A proline, the second of a consecutive pair, sits where a long loop runs into a strand of the target, an SseB protein N-terminal domain-containing protein from Chloroflexota. An 89-residue minibinder lies against this loop, the strand and nearby helices. All structures and effects on binding here are computed, not measured.

Target sequence: MDDDVHALAAEQGLNLEALHAALAALRMHAGGDIFYVFWLPRGRVGSDNGKKRSRTLLAFPSPDAALGFAQRNRLVHPPDVPRLRLLSLAQLLRAILREPSIVALHLVFDTEDLQSYPPGHLPPGLHLTRADVVRLIGAQP

Starting binder: SLKDYKLKSGKSYKSVEKNLNSIMSFLKVMGFSAEEAKRKLERYLKEAIENMMYNAEEDEKEIVEKMKKDFEKKIEEFIKEEREKEAAQ

Predicted structure:
Amino acid sequence: MDDDVHALAAEQGLNLEALHAALAALRMHAGGDIFYVFWLPRGRVGSDNGKKRSRTLLAFPSPDAALGFAQRNRLVHPPDVPRLRLLSLAQLLRAILREPSIVALHLVFDTEDLQSYPPGHLPPGLHLTRADVVRLIGAQP
Amino acid sequence: SLKDYKLKSGKSYKSVEKNLNSIMSFLKVMGFSAEEAKRKLERYLKEAIENMMYNAEEDEKEIVEKMKKDFEKKIEEFIKEEREKEAAQ
Repeated sequence: MDDDVHALAAEQGLNLEALHAALAALRMHAGGDIFYVFWLPRGRVGSDNGKKRSRTLLAFPSPDAALGFAQRNRLVHPPDVPRLRLLSLAQLLRAILREPSIVALHLVFDTEDLQSYPPGHLPPGLHLTRADVVRLIGAQP
Repeated sequence: SLKDYKLKSGKSYKSVEKNLNSIMSFLKVMGFSAEEAKRKLERYLKEAIENMMYNAEEDEKEIVEKMKKDFEKKIEEFIKEEREKEAAQ
């Protein structure tokens, strides 16, 4: 966690104290620093060709929230099993900054909602575009 | 009361209020402008209310509408405060 924060600051030339403050605010809302993200095999769902399609990175606060969403919204075809990755907030910010195909980060903060969502809708959360992330990190509070 | 209400789906006023307050705190710390903060909060509220309505029993829909109005007022109050802070600079 702290190594990832220092790496992010170094990579982007950021004020370390300001970055810690921003991450602390996110952690306080989420009740922690660890999020669960789906890692789907390339070309399985949506047939997206990888690099040519813009993606929103969905981050869940628990494995049950992530798996419940995937199951209820039919994101995985049997016999496939969703692959979950554990990422810190710093790793999430590094991912969106380093991967051109990721255009937004959607942080799902509600762990109590296991309900189905309408097709094409995301679970309620904080939506940060790449531009939002760049501005926040570059703005140096 | 409205603030103690919990839908049969498990969603509650307090859960949405907690998340809304946390997003507001985050937006202040990260230095979003009042207008950008408004868009982020309205997006969250729209998503939360749509999901509540999607899973609501027919007899719960009026309560969800009342929650929506109450949260819209909370967002307006927050944004008014943020605009005043921007104008004072």

The binder's first helix meets the target around A25, L26 and H29, while its second runs past target H127 and P124 toward Q115. Each step changes the template, the best binder so far.

Do E36M and E47Y together make the binder stick better?

Result: No, predicted binding worsens, and both are dropped. In the second helix, M36 removes a negative charge near target D132 but makes little contact. Y47 lies against target H121 and L122, giving up glutamate's packing on P124 and hydrogen bond to the G125 backbone. Either change could be responsible.

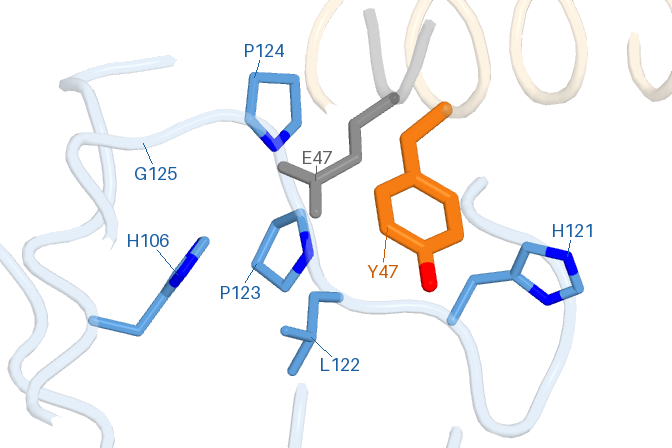
E47Y near target H121, L122, P124 and G125, with the old side chain gray, the new one orange and target residues blue. Each close-up shows one of several predicted models, with close polar atoms joined by dashes; only those that persist from model to model count as bonds in the text.

Were the binder to carry E50S, how would it fare?

Result: Predicted to be on par with the template, which stays. In the second helix, E50 rests against target H121 and hydrogen bonds to it. The shorter serine hardly reaches, suggesting that this contact is dispensable.

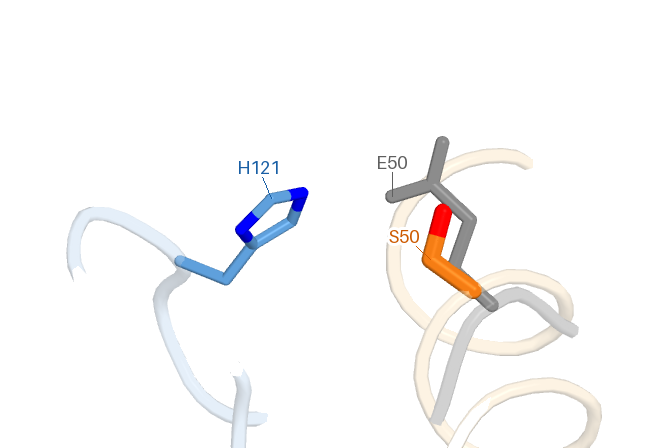
E50S beside target H121.

Would the M30K variant bind better or worse than the template?

Result: Neither, by prediction, and it is not kept. In the first helix, M30 contacts target A22 and L136, whereas lysine only grazes R135. The contacts do not explain why losing this nonpolar packing is tolerated.

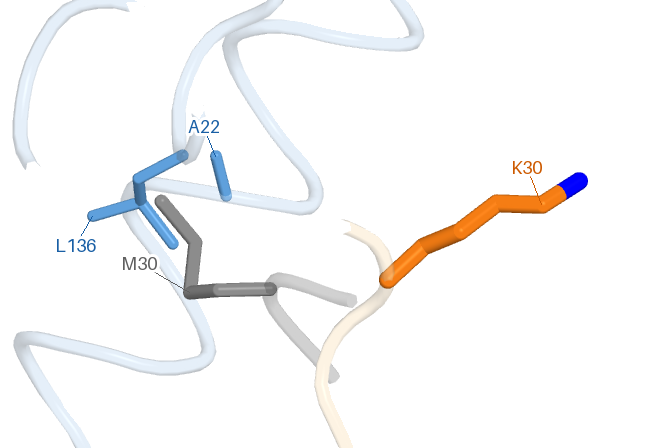
M30K with target A22 and L136.

Say we introduce R43Q and E47L. Gain, loss or no real change?

Result: No real change is predicted, so the template stands. Q43 rests on target H127 as arginine does. L47 keeps contact with target P124 and adds L122, which may offset the lost hydrogen bond to G125.

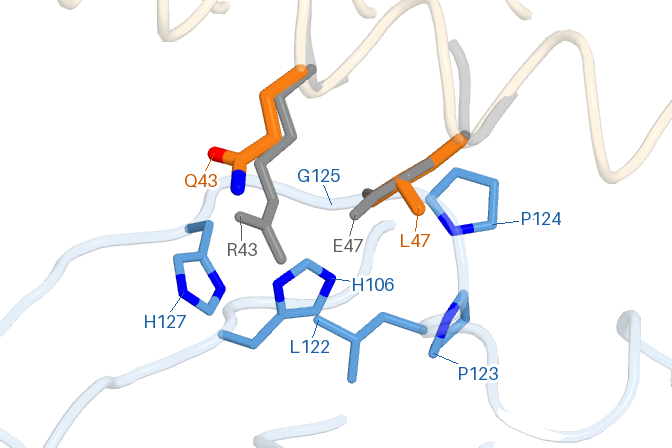
R43Q and E47L near target L122, P124, G125 and H127.

Does pairing S15K with F26L improve binding?

Result: No, computed binding stays roughly level, and neither is retained. In the first helix, K15 loses serine's hydrogen bond to target D110. The new leucine, like phenylalanine, touches target L26 and L126, and it exchanges A25 for H29. A smaller hydrophobic side chain appears adequate here.

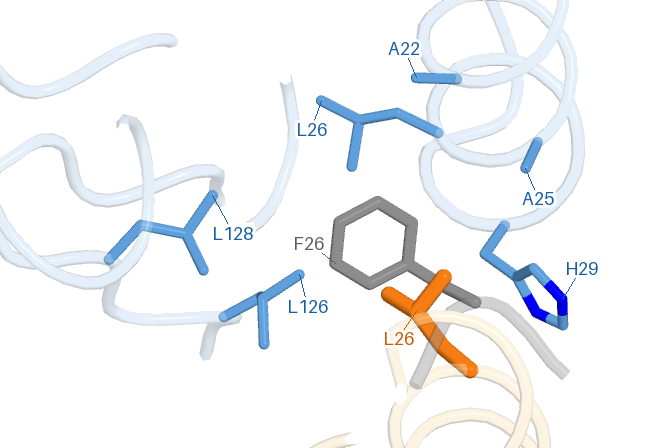
F26L among target A25, L26, H29 and L126.

How would a binder carrying Y54E fare against the template?

Result: It is predicted to do worse and is set aside. Late in the second helix, Y54 spreads across target S116, Y117 and P118, but glutamate keeps only P118. The broad ring probably covers this loop better than a narrow, charged side chain.

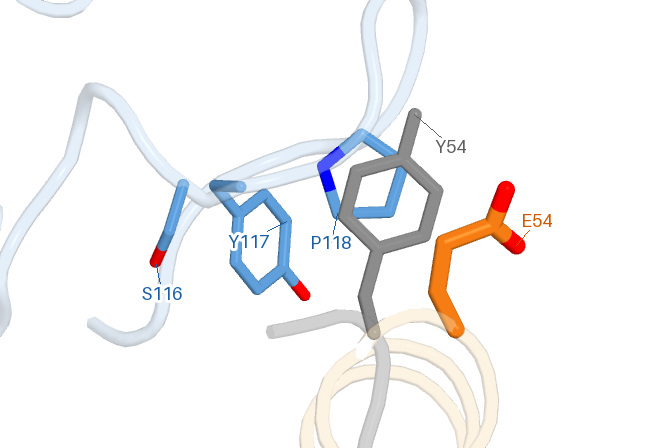
Y54E beside target S116, Y117 and P118.

Would a variant with F26D and R43Y bind better or worse?

Result: Far worse in the prediction, so both are discarded. Neither new residue can be placed reliably. In the template, R43 touches target H127, and F26 nestles against target A25, L26 and L126. Putting a charge into that oily patch is a plausible cause, although R43Y may contribute.

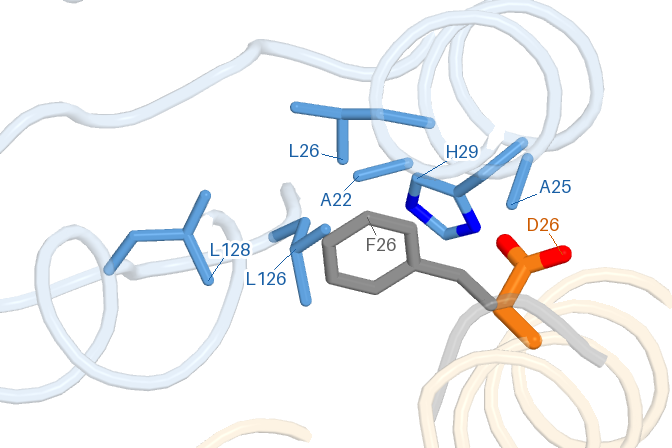
F26D with target A25, L26, H29 and L126.

Suppose we make I23N and Y54L. Gain, loss or neither?

Result: A predicted loss, leaving the template as it is. Binder I23 only brushes target L126, while Y54 covers the target loop around Y117. The variant's geometry is uncertain, so the cost could come from losing the ring, making the first helix more polar, or both.

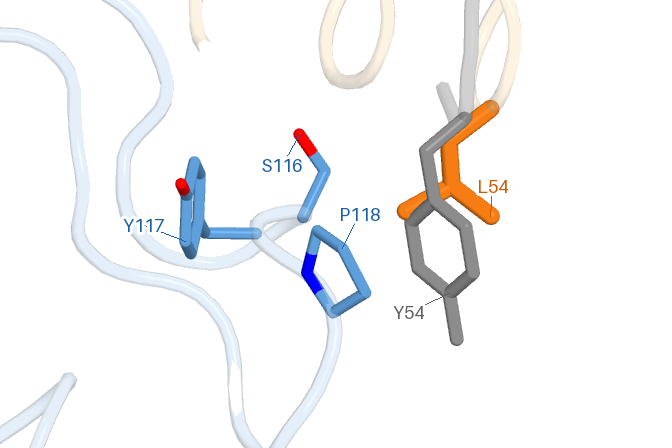
Y54L near target S116, Y117 and P118.

Do A48L and N55M give the binder a firmer hold?

Result: No, modelled binding is about the same, and neither carries forward. L48 touches target P124 just as alanine does, and position 55 shifts from target Q115 to S116. Binder E50 loses its hydrogen bond to target H121. The extra nonpolar bulk brings no evident net benefit.

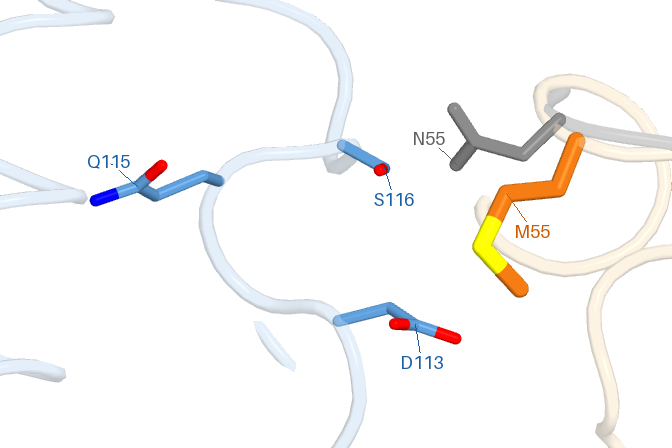
N55M alongside target D113, Q115 and S116.

Were the binder to carry M30Y and E47D, how would it compare?

Result: It is expected to match the template, which remains. Y30 hydrogen bonds to the backbone of target A22 and L26 while touching A25 and L136. D47 keeps target P124 but loses the G125 bond. The effects may both be small, or may cancel.

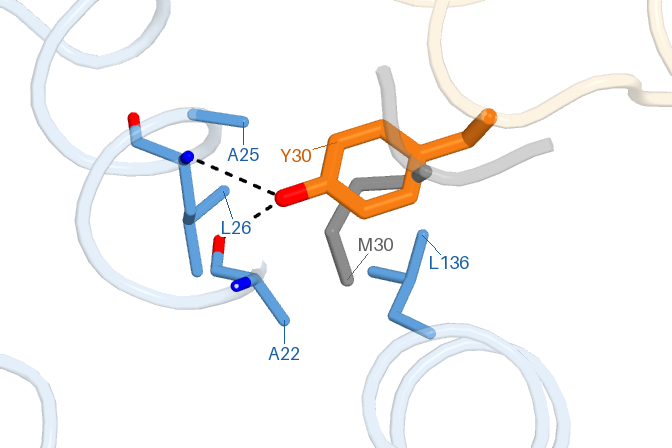
M30Y among target A22, A25, L26 and L136.

Would K40A with N51V bind better or worse than the template?

Result: Far worse by computation, and both are rejected. K40 forms a salt bridge with target D132 and a hydrogen bond to the H127 backbone, neither of which alanine's side chain can supply. Binder N51 lies against target Y117 and P124. The variant has no dependable placement, and the two effects cannot be separated.

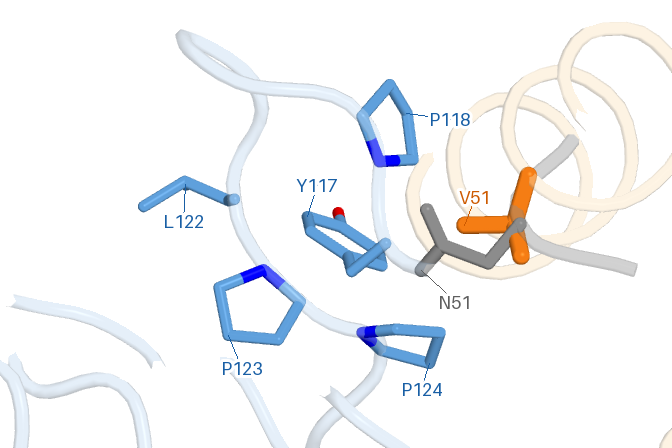
N51V near target Y117, P118, L122 and P124.

Say we engineer in N55L alone. Gain, loss or no real change?

Result: A predicted loss, so asparagine stays. Leucine contacts target S116 in place of Q115. Neighbouring binder Y54 leaves target Y117 and hydrogen bonds to R72, so the cost may come from disturbing that ring.

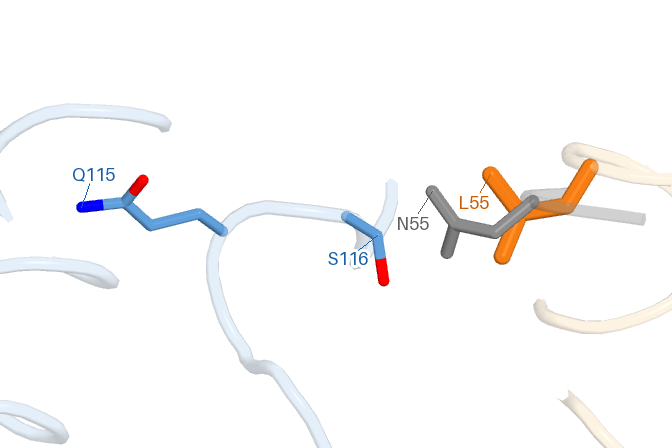
N55L beside target Q115 and S116.

Does K11R make the binder stick better?

Result: Yes, predicted binding improves, and this variant becomes the template. From a binder loop, lysine only skims target D110 and D113. Arginine forms a salt bridge with D110, rests against D113, and hydrogen bonds to the D113 backbone and to target Y117. Its broad, charged tip probably engages partners that lysine cannot hold together.

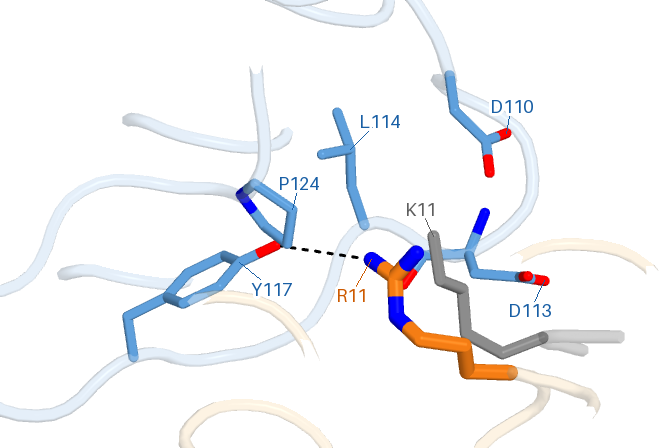
K11R with target D110, D113 and Y117.

With G10T and I23W added, how would the binder fare?

Result: Far worse than the template in the prediction, and neither is kept. In the loop, G10 has only marginal target contact and threonine finds nothing stable. W23 retains isoleucine's contacts with target H29 and F109 and adds L126, but binder K40 loses its hold on target H127. The bulky ring may shift the helices, or the loop may need glycine's flexibility.

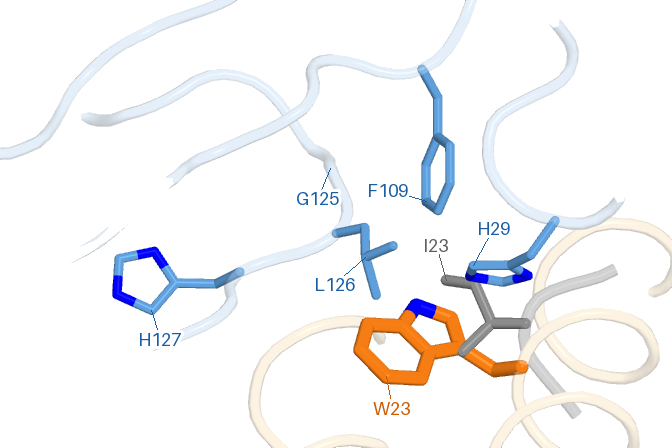
I23W among target H29, F109, L126 and H127.

Would the N55Y variant bind better or worse?

Result: Far worse, as modelled, and the template stands. Here N55 hydrogen bonds to the backbone of target S116. Tyrosine instead leans on S116 and P118 and bonds to target R72, while binder S22, F26 and K40 lose contacts. As with leucine, a bulky side chain less flexible than methionine may unsettle the wider fit.

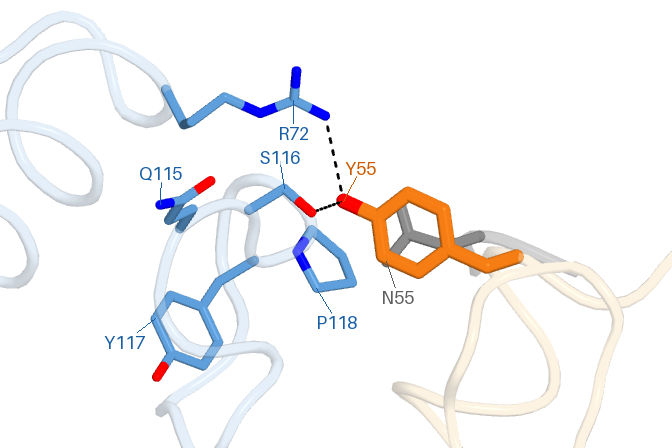
N55Y near target R72, S116 and P118.

Suppose we combine N19E and E36W. Gain, loss or neither?

Result: A predicted gain, and both join K11R in the template. In the first helix, position 19 stays against target F109 and moves its hydrogen bond from D110 to T111. W36 trades glutamate's salt bridge to target R135 for packing against D132 and R135 and a hydrogen bond to D132. The indole may suit this charged surface by offering both breadth and a donor, but neither change can be credited alone.

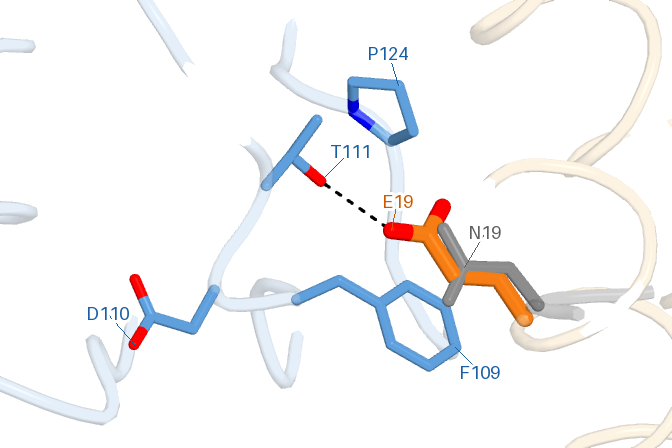
N19E beside target F109, D110 and T111.

Does Y44E strengthen binding?

Result: No, predicted binding is far worse, so tyrosine stays. From the second helix, Y44 presses against target F109 and P124. Glutamate's position is unresolved, but a charge is probably a poor substitute for a ring on that nonpolar surface.

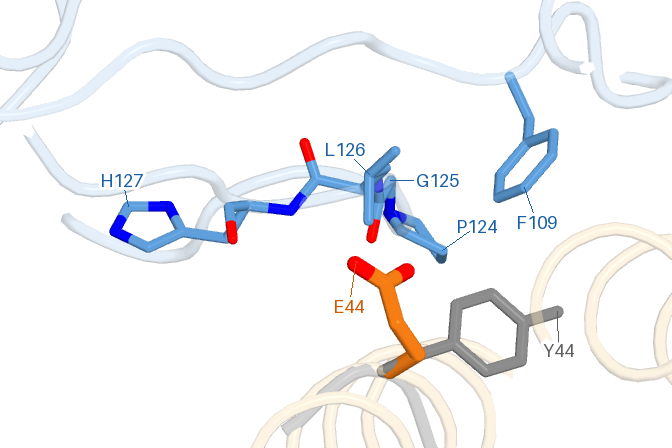
Y44E, laid onto the earlier design's pose, with target F109, P124 and G125.

Were the binder to carry R11Y, how would it fare?

Result: Far worse by prediction, and arginine remains. In this template R11 lies against target T111, whereas tyrosine contacts D113 and Q115. Binder K40 and E47 lose packing on target H127 and P124, respectively. This acidic target loop probably prefers arginine's charge and hydrogen bond donors.

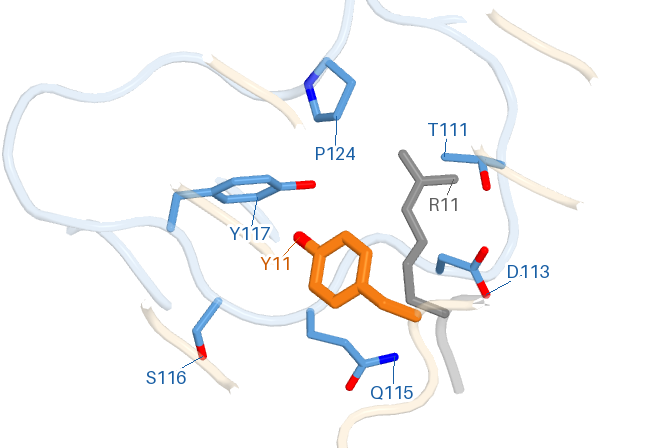
R11Y near target T111, D113 and Q115.

The best design overall carries K11R, N19E and E36W. It is predicted to bind far better than the start, with a confidently modelled interface.

Final binder: SLKDYKLKSGRSYKSVEKELNSIMSFLKVMGFSAEWAKRKLERYLKEAIENMMYNAEEDEKEIVEKMKKDFEKKIEEFIKEEREKEAAQ

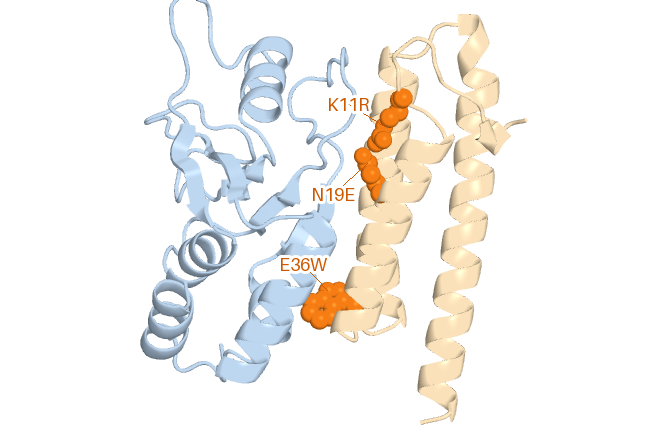
The final complex, with the target pale blue, the binder pale orange and the side chains changed by K11R, N19E and E36W as orange spheres.

For this target, the predictions favor a hydrophobic centre: phenylalanine or leucine at binder position 26 against target L26 and L126, and tyrosine at 44 against target F109 and P124. Along the target's long loop, they favor binder R11, the ring of Y54 and a compact, polar N55. They also favor adding E19 with W36 and preserving K40 with N51, though that evidence comes only from pairs. Binder positions 30 and 50 appear tolerant. The changes to avoid are acids at 44, 54 and probably 26, leucine or tyrosine at 55, tyrosine at 11, and G10T with I23W, since new local contacts can come at the expense of the fit elsewhere.